The target is CyaY, a bacterial iron-sulfur cluster assembly protein of the frataxin family. The site is a patch of strands with adjoining helical and loop residues, and the binder is a 114-residue nanobody. Nothing here is measured: the structures and the effects of mutations are all computed by a predictive model.

Target sequence: MEEKEFRSVADDTLFKLLERLDEIELDDADVELADGVLTVEFEDGKKLIVSRQSAASQLWLAEPGGGWHFDHSDGIWICDKRGTDLIEDLARLITEKTGVHVKLRHDS

Starting nanobody sequence: QVQLVESGGGLVQVGGSLRLSCVVSGSVSDGNEMGWYRQAPGKRREMVADINFIGASIYAGSVKGRFTISRDNAKKTSYLQMNNVKPEDTGVYYCRLLSDDEYWGQGTQVTVSS

Predicted structure:
Amino acid sequence: MEEKEFRSVADDTLFKLLERLDEIELDDADVELADGVLTVEFEDGKKLIVSRQSAASQLWLAEPGGGWHFDHSDGIWICDKRGTDLIEDLARLITEKTGVHVKLRHDS
Amino acid sequence: QVQLVESGGGLVQVGGSLRLSCVVSGSVSDGNEMGWYRQAPGKRREMVADINFIGASIYAGSVKGRFTISRDNAKKTSYLQMNNVKPEDTGVYYCRLLSDDEYWGQGTQVTVSS
């Protein structure tokens, strides 16, 4: 994937995640997107961070337990070590942290 | 106007160390990525290291464990610490800033001598 195309697809992904998280209106988390960095900060100060790493053509998810790297393939982001989907991983982590069931994928 | 000013290049002996710096002047968006690339004569410019705004870094395999990229967001500066340098590290090192646009420094020569 060309770097310009990667940035466009990655930024679109992050923006759509921000929109969906804003629609959910989580009471116990603050969500922010700034120039390729999506941050979900919880009341205890812990964070989930999804960021661009353009040199690798990846989105990176940082969580308190570790960091995971995702490659883009045909409209989805797949972890290069676990084979899991970024959208589902993020939803699971937010659900686990808040106790509120979170669905981040739009019904299409 | 955005400008990248590189410093720290020069001659270094095999096994030695060198520290490159890149200072960004002008207004750039947060969330930018900074990197170091290098080019030897007759070769393609290649990524050496890259660091995103939150400090997550990636390295070329040939330099991993020997080079360290870091950044100081308050000073709008990135650093490349080059340790245990080898002859194949010789080349022109370019600082890169990626935000809405891509910016490059003019390059600084690093020459590794035996």

Residues are numbered sequentially along each chain, not by an antibody scheme. The site centres on target residues Ser51 to Ala56, flanked by hydrophobic Val37, Ile49 and Trp60 and charged Glu3, Arg7 and Asp35. Each trial is made from and compared with the parent sequence, the best design up to that point.

Trial 1 makes the mutation D50S in CDR2, where Asp50 rests against target Ala55. The change is predicted to be beneficial and is carried forward. Ser50 only grazes target Gln53 and Ala55, so the gain may come from removing a charge that is costly to shield from water beside a methyl group.

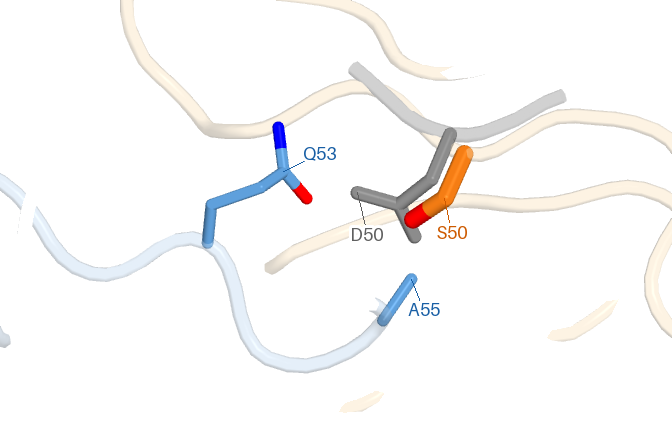
D50S beside target Gln53 and Ala55, with the old side chain in gray, the new one in orange and target residues in blue. Throughout, dashed lines are the polar contacts of just the one model drawn; the text counts only contacts that most of the models share.

Trial 2 tests G31D in CDR1, where Gly31 lightly touches target Asp35 and Arg52. Predicted binding is weaker, and glycine stays. The model cannot place the variant with confidence; crowding by the added side chain or repulsion from target Asp35 could be responsible.

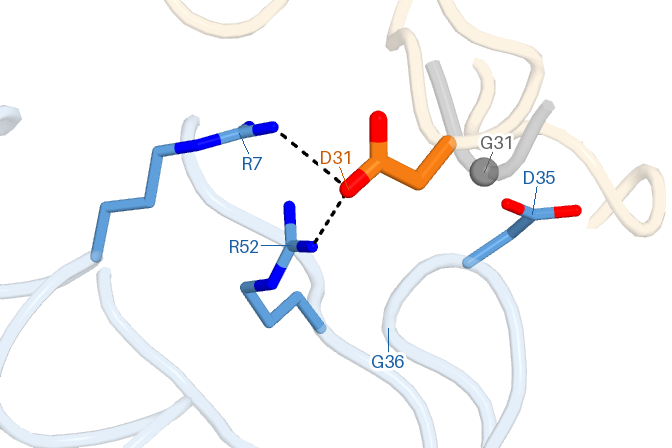
G31D with target Arg7, Asp35, Gly36 and Arg52.

Trial 3 introduces E33Y in CDR1. Glu33 forms salt bridges with target Arg7 and Arg52 and lies against target Ser54, hydrogen bonding to its side chain and backbone. The mutation is expected to reduce affinity greatly and is dropped. No reliable pose emerges, plausibly because a bulky, neutral ring cannot replace a carboxylate in this polar network.

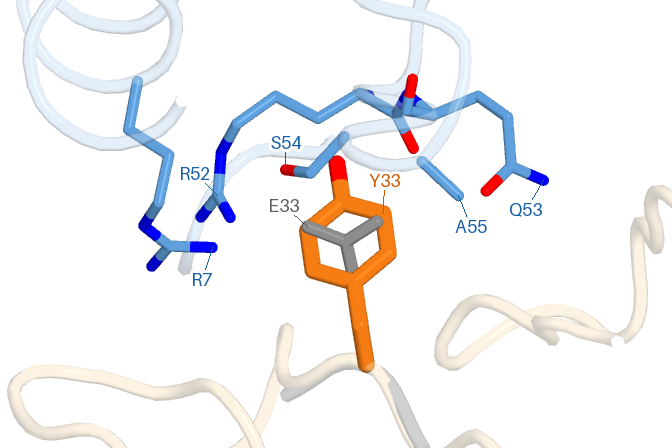
E33Y, laid onto the parent pose, with target Arg7, Arg52, Gln53, Ser54 and Ala55.

Trial 4, G31K, puts a long, positive side chain on the glycine next to target Asp35 and Arg52. By the model, this variant is far less likely to bind, and it is discarded. Its pose is uncertain. Since both charges fare poorly, space or backbone shape probably matters more here than charge.

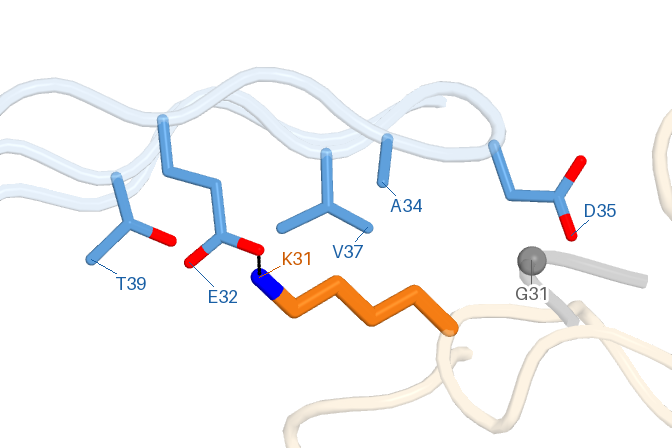
G31K with target Glu32, Ala34, Asp35, Val37 and Thr39.

Trial 5 combines E33W and S50T. Glu33 engages target Arg7, Arg52 and Ser54, while Ser50 skims target Gln53 and Ala55. The pair is predicted to be strongly deleterious, and neither is kept. There is no dependable pose and the effects cannot be separated, although the result resembles that of the earlier aromatic replacement of Glu33.

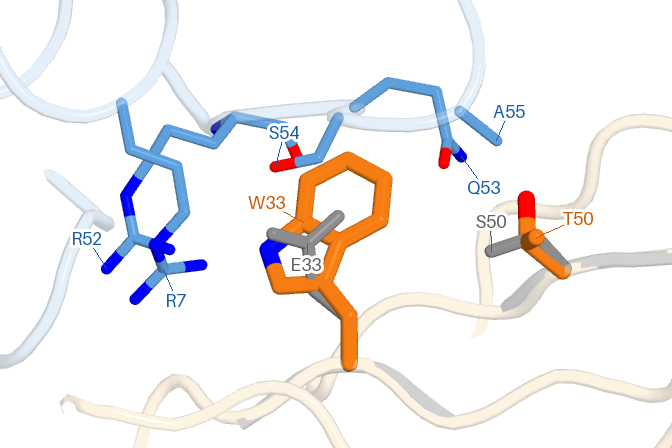
E33W and S50T, laid onto the parent pose, with target Arg7, Arg52, Gln53, Ser54 and Ala55.

Trial 6 pairs N52D with A56R in CDR2. Asn52 hydrogen bonds to target Ser51 and the backbone of target Arg52; binder Ala56 contacts target Trp60 and bonds through its backbone to target Gln53. Predicted binding is much weaker, so the parent sequence stands. The model settles on no clear pose. Aspartate lacks the amide's hydrogen bond donor and arginine adds considerable bulk, and either could be the cause.

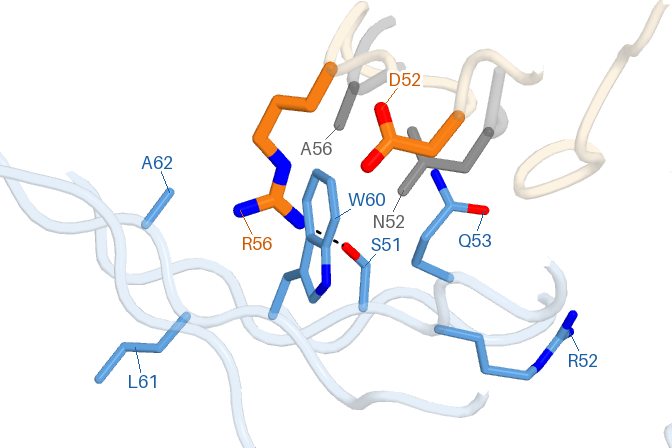
N52D and A56R with target Ser51, Arg52, Gln53, Trp60, Leu61 and Ala62.

Trial 7, A56G, removes the methyl group of the binder alanine that lies against target Trp60. This is expected to enhance affinity, and it enters the parent sequence. Gly56 keeps the backbone hydrogen bond to target Gln53, but the Trp60 packing is lost, as is the salt bridge from binder Glu33 to target Arg52. The contacts do not explain the gain; glycine may let the CDR2 turn adopt a less strained shape.

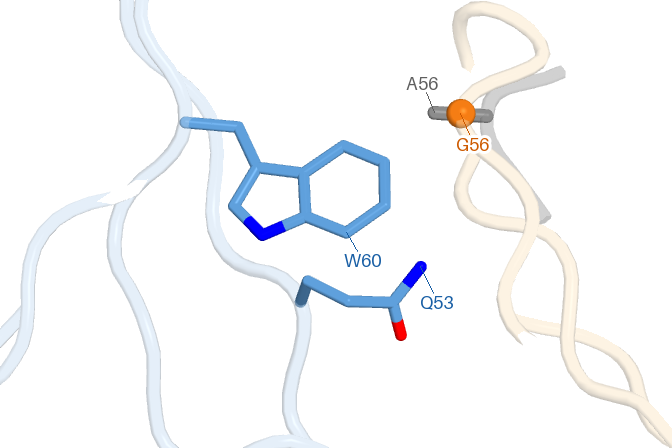
A56G with target Gln53 and Trp60.

Trial 8 makes G31S in CDR1 and S57L in CDR2. Gly31 brushes target Asp35, Val37 and Arg52, and Ser57 is in marginal contact with target Gln53 and Trp60. The model finds the variant far less likely to bind, and both mutations are dropped. Without a trustworthy pose, this trial cannot show which enlargement is responsible.

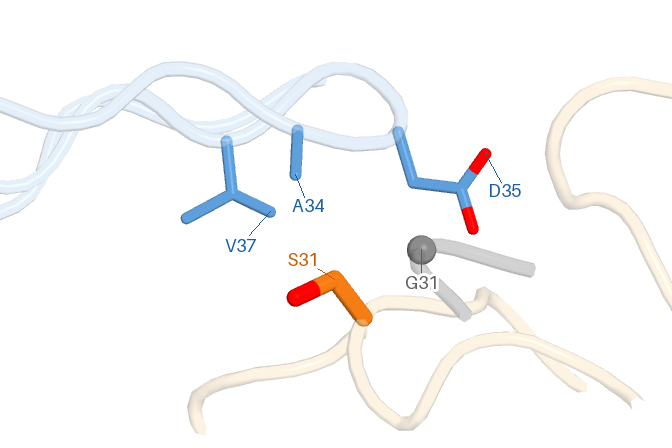
G31S with target Ala34, Asp35 and Val37.

Trial 9 combines D30S in CDR1 with I54T in CDR2. Asp30 just reaches target Asp35, and Ile54 sits against target Ile49 and Ser51. Predicted binding is stronger, and both are retained. Ser30 lightly contacts target Ala34 and Asp35, while Thr54 meets target Val37 and hydrogen bonds to target Ser51. Relief of repulsion between the aspartates and the new hydrogen bond are both plausible contributors.

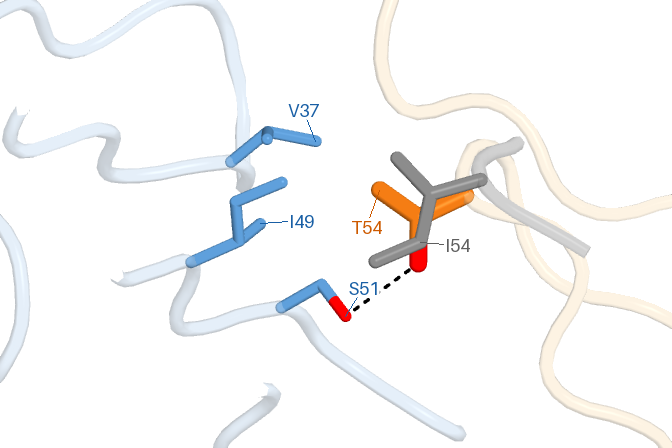
I54T with target Val37, Ile49 and Ser51.

Trial 10, E33D, shortens the glutamate that now pairs with target Arg7, contacts target Gln53 and hydrogen bonds to target Ser54. The mutation is predicted to be deleterious and is not kept. Asp33 preserves the Ser54 hydrogen bonds but loses the packing and the salt bridge, and binder Asp100 pairs with Arg7 instead. The position appears to need glutamate's reach as well as its carboxylate.

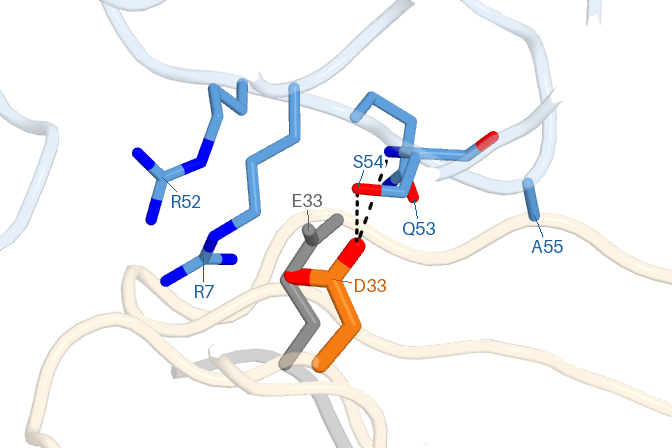
E33D with target Arg7, Arg52, Gln53, Ser54 and Ala55.

Trial 11 introduces I58P in CDR2, where Ile58 lies across target Gln53, Ala55, Ala56 and Trp60. A large reduction in affinity is expected, and isoleucine stays. Pro58 reaches only Gln53 and Trp60, and the contacts of binder Thr54 with target Ser51 and binder Leu98 with target Glu3 are also lost. Proline covers less surface and may distort the backbone.

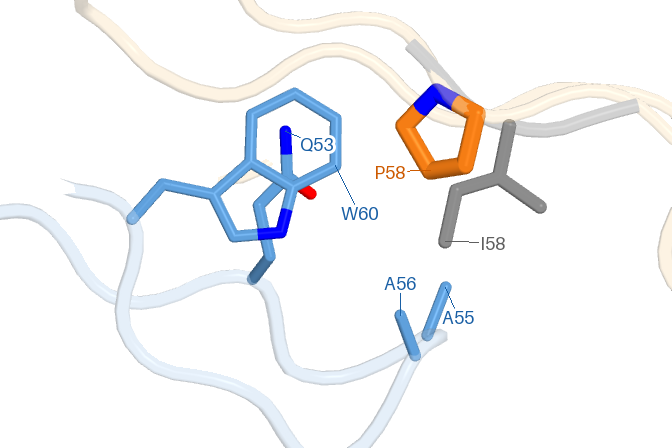
I58P with target Gln53, Ala55, Ala56 and Trp60.

Trial 12 tests L98V in CDR3, where Leu98 leans on target Glu3 and Arg7. Predicted binding is far weaker, leaving the parent sequence unchanged. Val98 touches only Arg7, and binder Ile58 loses target Ala55, although binder Glu33 regains its salt bridge with target Arg52. A shorter, beta-branched residue may shift CDR3, but the contacts alone do not account for so large an effect.

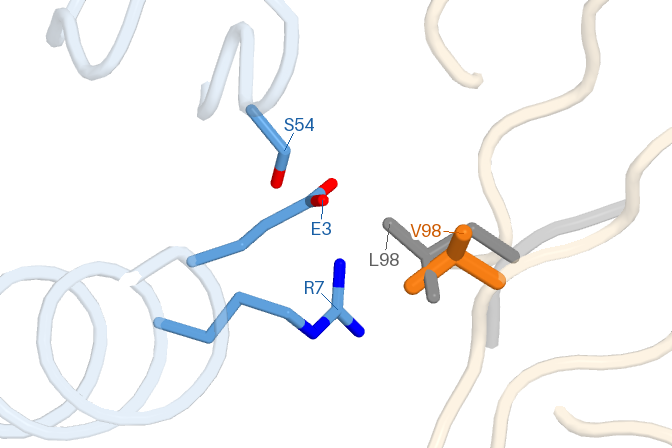
L98V with target Glu3, Arg7 and Ser54.

Trial 13 joins S30D and G31V. Ser30 grazes target Ala34 and Asp35, and Gly31 now makes a backbone hydrogen bond to target Arg52. The combination is predicted to be highly deleterious and is discarded. Asp30 has no stable contact, and Val31 presses on Asp35 without the Arg52 bond. Binder Thr54 and Ile58 also lose contacts, suggesting that the pair unsettles CDR2.

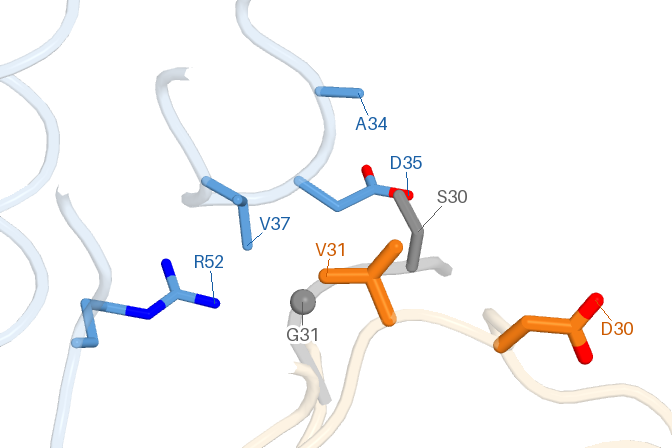
S30D and G31V with target Ala34, Asp35, Val37 and Arg52.

Trial 14, S30L, changes only the serine bordering target Ala34 and Asp35. The variant is less likely to bind, by the model, and serine remains. Leu30 hardly reaches Asp35, while binder Thr54 loses its hydrogen bond to target Ser51 and binder Ile58 and Leu98 lose some packing. A larger, nonpolar side chain seems to gain nothing at this acidic edge.

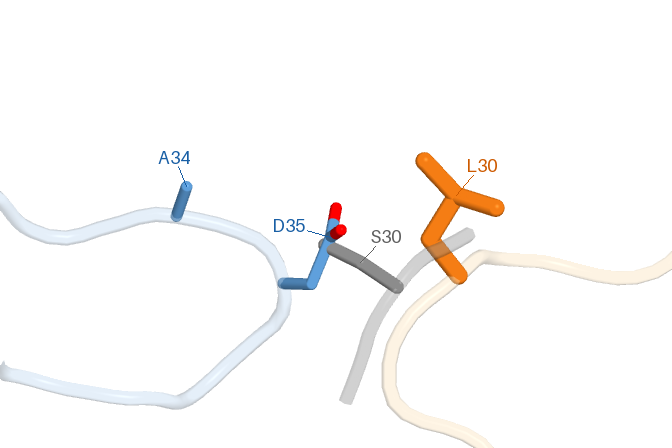
S30L with target Ala34 and Asp35.

Trial 15 makes G31S alone, at the glycine whose backbone bonds to target Arg52. It is expected to reduce affinity sharply and is rejected. Ser31 hydrogen bonds to Arg52 and contacts target Asp35, which also gains contacts with binder Ser30 and Phe53. However, binder Ser29, Thr54 and Ile58 lose their interactions with target Asp35, Ser51 and Ala55, respectively. Even a small side chain apparently shifts the loops enough to outweigh the new contacts.

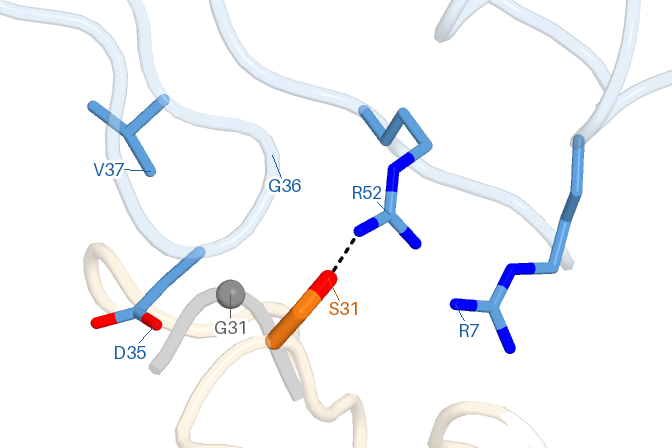
G31S with target Arg7, Asp35, Gly36, Val37 and Arg52.

Trial 16, S50W, places a large aromatic residue where serine only skims target Gln53 and Ala55. The model finds this variant more likely to bind, and it becomes the parent sequence. Trp50 hydrogen bonds to Gln53 and packs against Ala55, probably filling space that serine leaves open. Target Arg7 switches its salt bridge from binder Glu33 to Asp100, and binder Leu98 loses its packing on target Glu3 and Arg7.

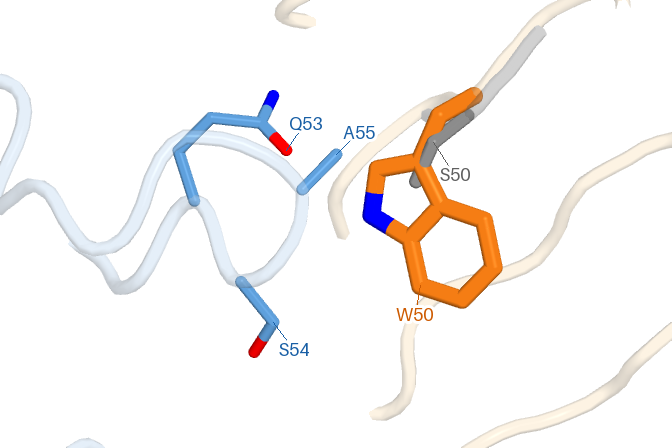
S50W with target Gln53, Ser54 and Ala55.

Trial 17, W50D, restores the starting residue in place of the tryptophan that engages target Gln53 and Ala55. Predicted binding is weaker, so Trp50 is kept. Asp50 makes the same kinds of contact, and binder Glu33 and Leu98 return to target Arg7 as Asp100 leaves it. The difference may lie in tryptophan's broader surface and the cost of burying a charge.

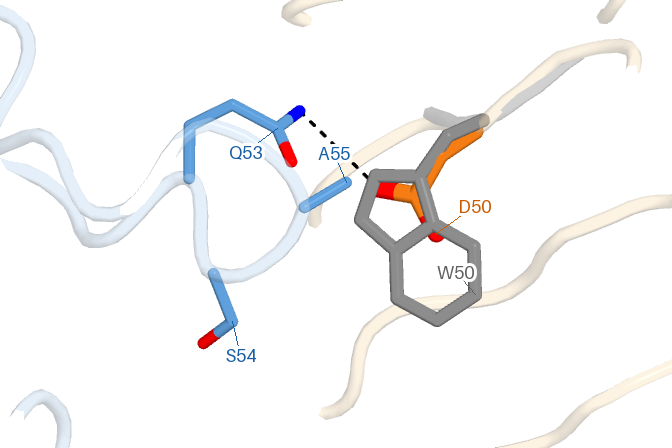
W50D with target Gln53, Ser54 and Ala55.

Trial 18, G31L, adds a hydrophobic side chain to the glycine bonded to target Arg52. The mutation is predicted to be strongly deleterious and is dropped. Leu31 makes no lasting contact with the target, and the salt bridge from binder Asp100 to target Arg7 disappears. As with the other replacements here, the loop probably depends on glycine's small size or backbone freedom.

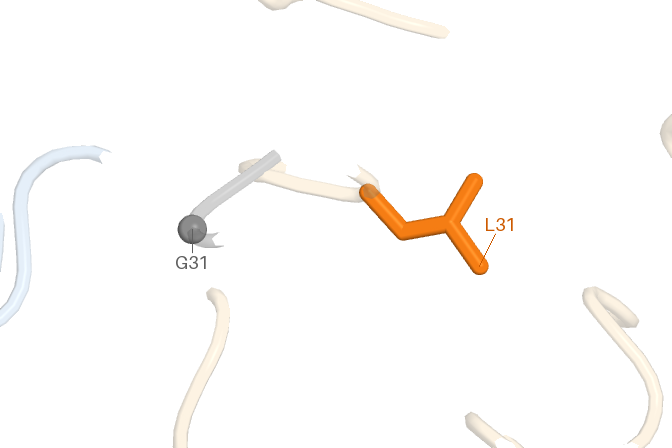
G31L, with the parent binder laid onto the new pose and no target residue near enough to be drawn.

The best design overall is that of trial 16, which differs from the start by D30S, D50W, I54T and A56G. Its predicted binding is much stronger than that of the starting nanobody, and its interface is modelled with confidence.

Final sequence: QVQLVESGGGLVQVGGSLRLSCVVSGSVSSGNEMGWYRQAPGKRREMVAWINFTGGSIYAGSVKGRFTISRDNAKKTSYLQMNNVKPEDTGVYYCRLLSDDEYWGQGTQVTVSS

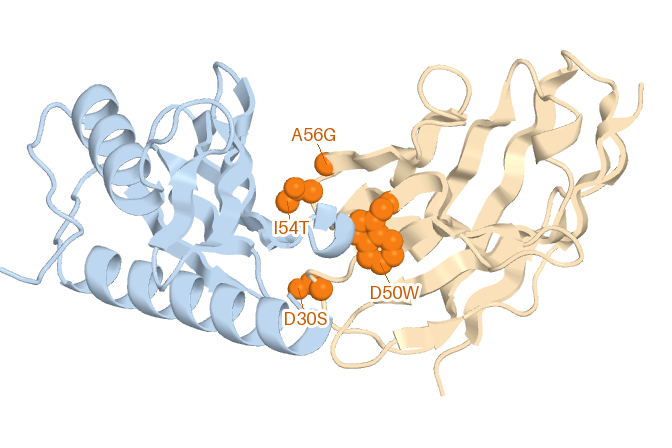
The final complex, with the target in pale blue, the binder in pale orange and the side chains that differ from the start as orange spheres.

The predictions favor a binder whose CDR1 and CDR2 hydrogen bond along target Ser51 to Ser54, through the side chains of Glu33, Trp50, Asn52 and Thr54 and the backbones of Gly31 and Gly56. Packing surrounds this polar core: binder Phe53 and Thr54 cover target Val37, Trp50 covers target Ala55, and Ile58 spans target Gln53, Ala55, Ala56 and Trp60. At the edges, binder Ser30 hydrogen bonds to target Asp35, Arg96 pairs with target Glu3, and Asp100 and the Ser99 backbone hold target Arg7. Phe53 and these three CDR3 residues are never mutated, and Asn52 and Thr54 are not tested alone, so their roles rest mainly on the modelled contacts.

On the binder, the model prefers glycine at 31 and 56, a small polar residue at 30, a full-length glutamate at 33, a large uncharged ring at 50, isoleucine at 58 and leucine at 98, though the reason for that leucine is unclear. It disfavors every side chain tried at 31, aromatic or shortened residues at 33, aspartate at 50, leucine at 30, proline at 58 and valine at 98.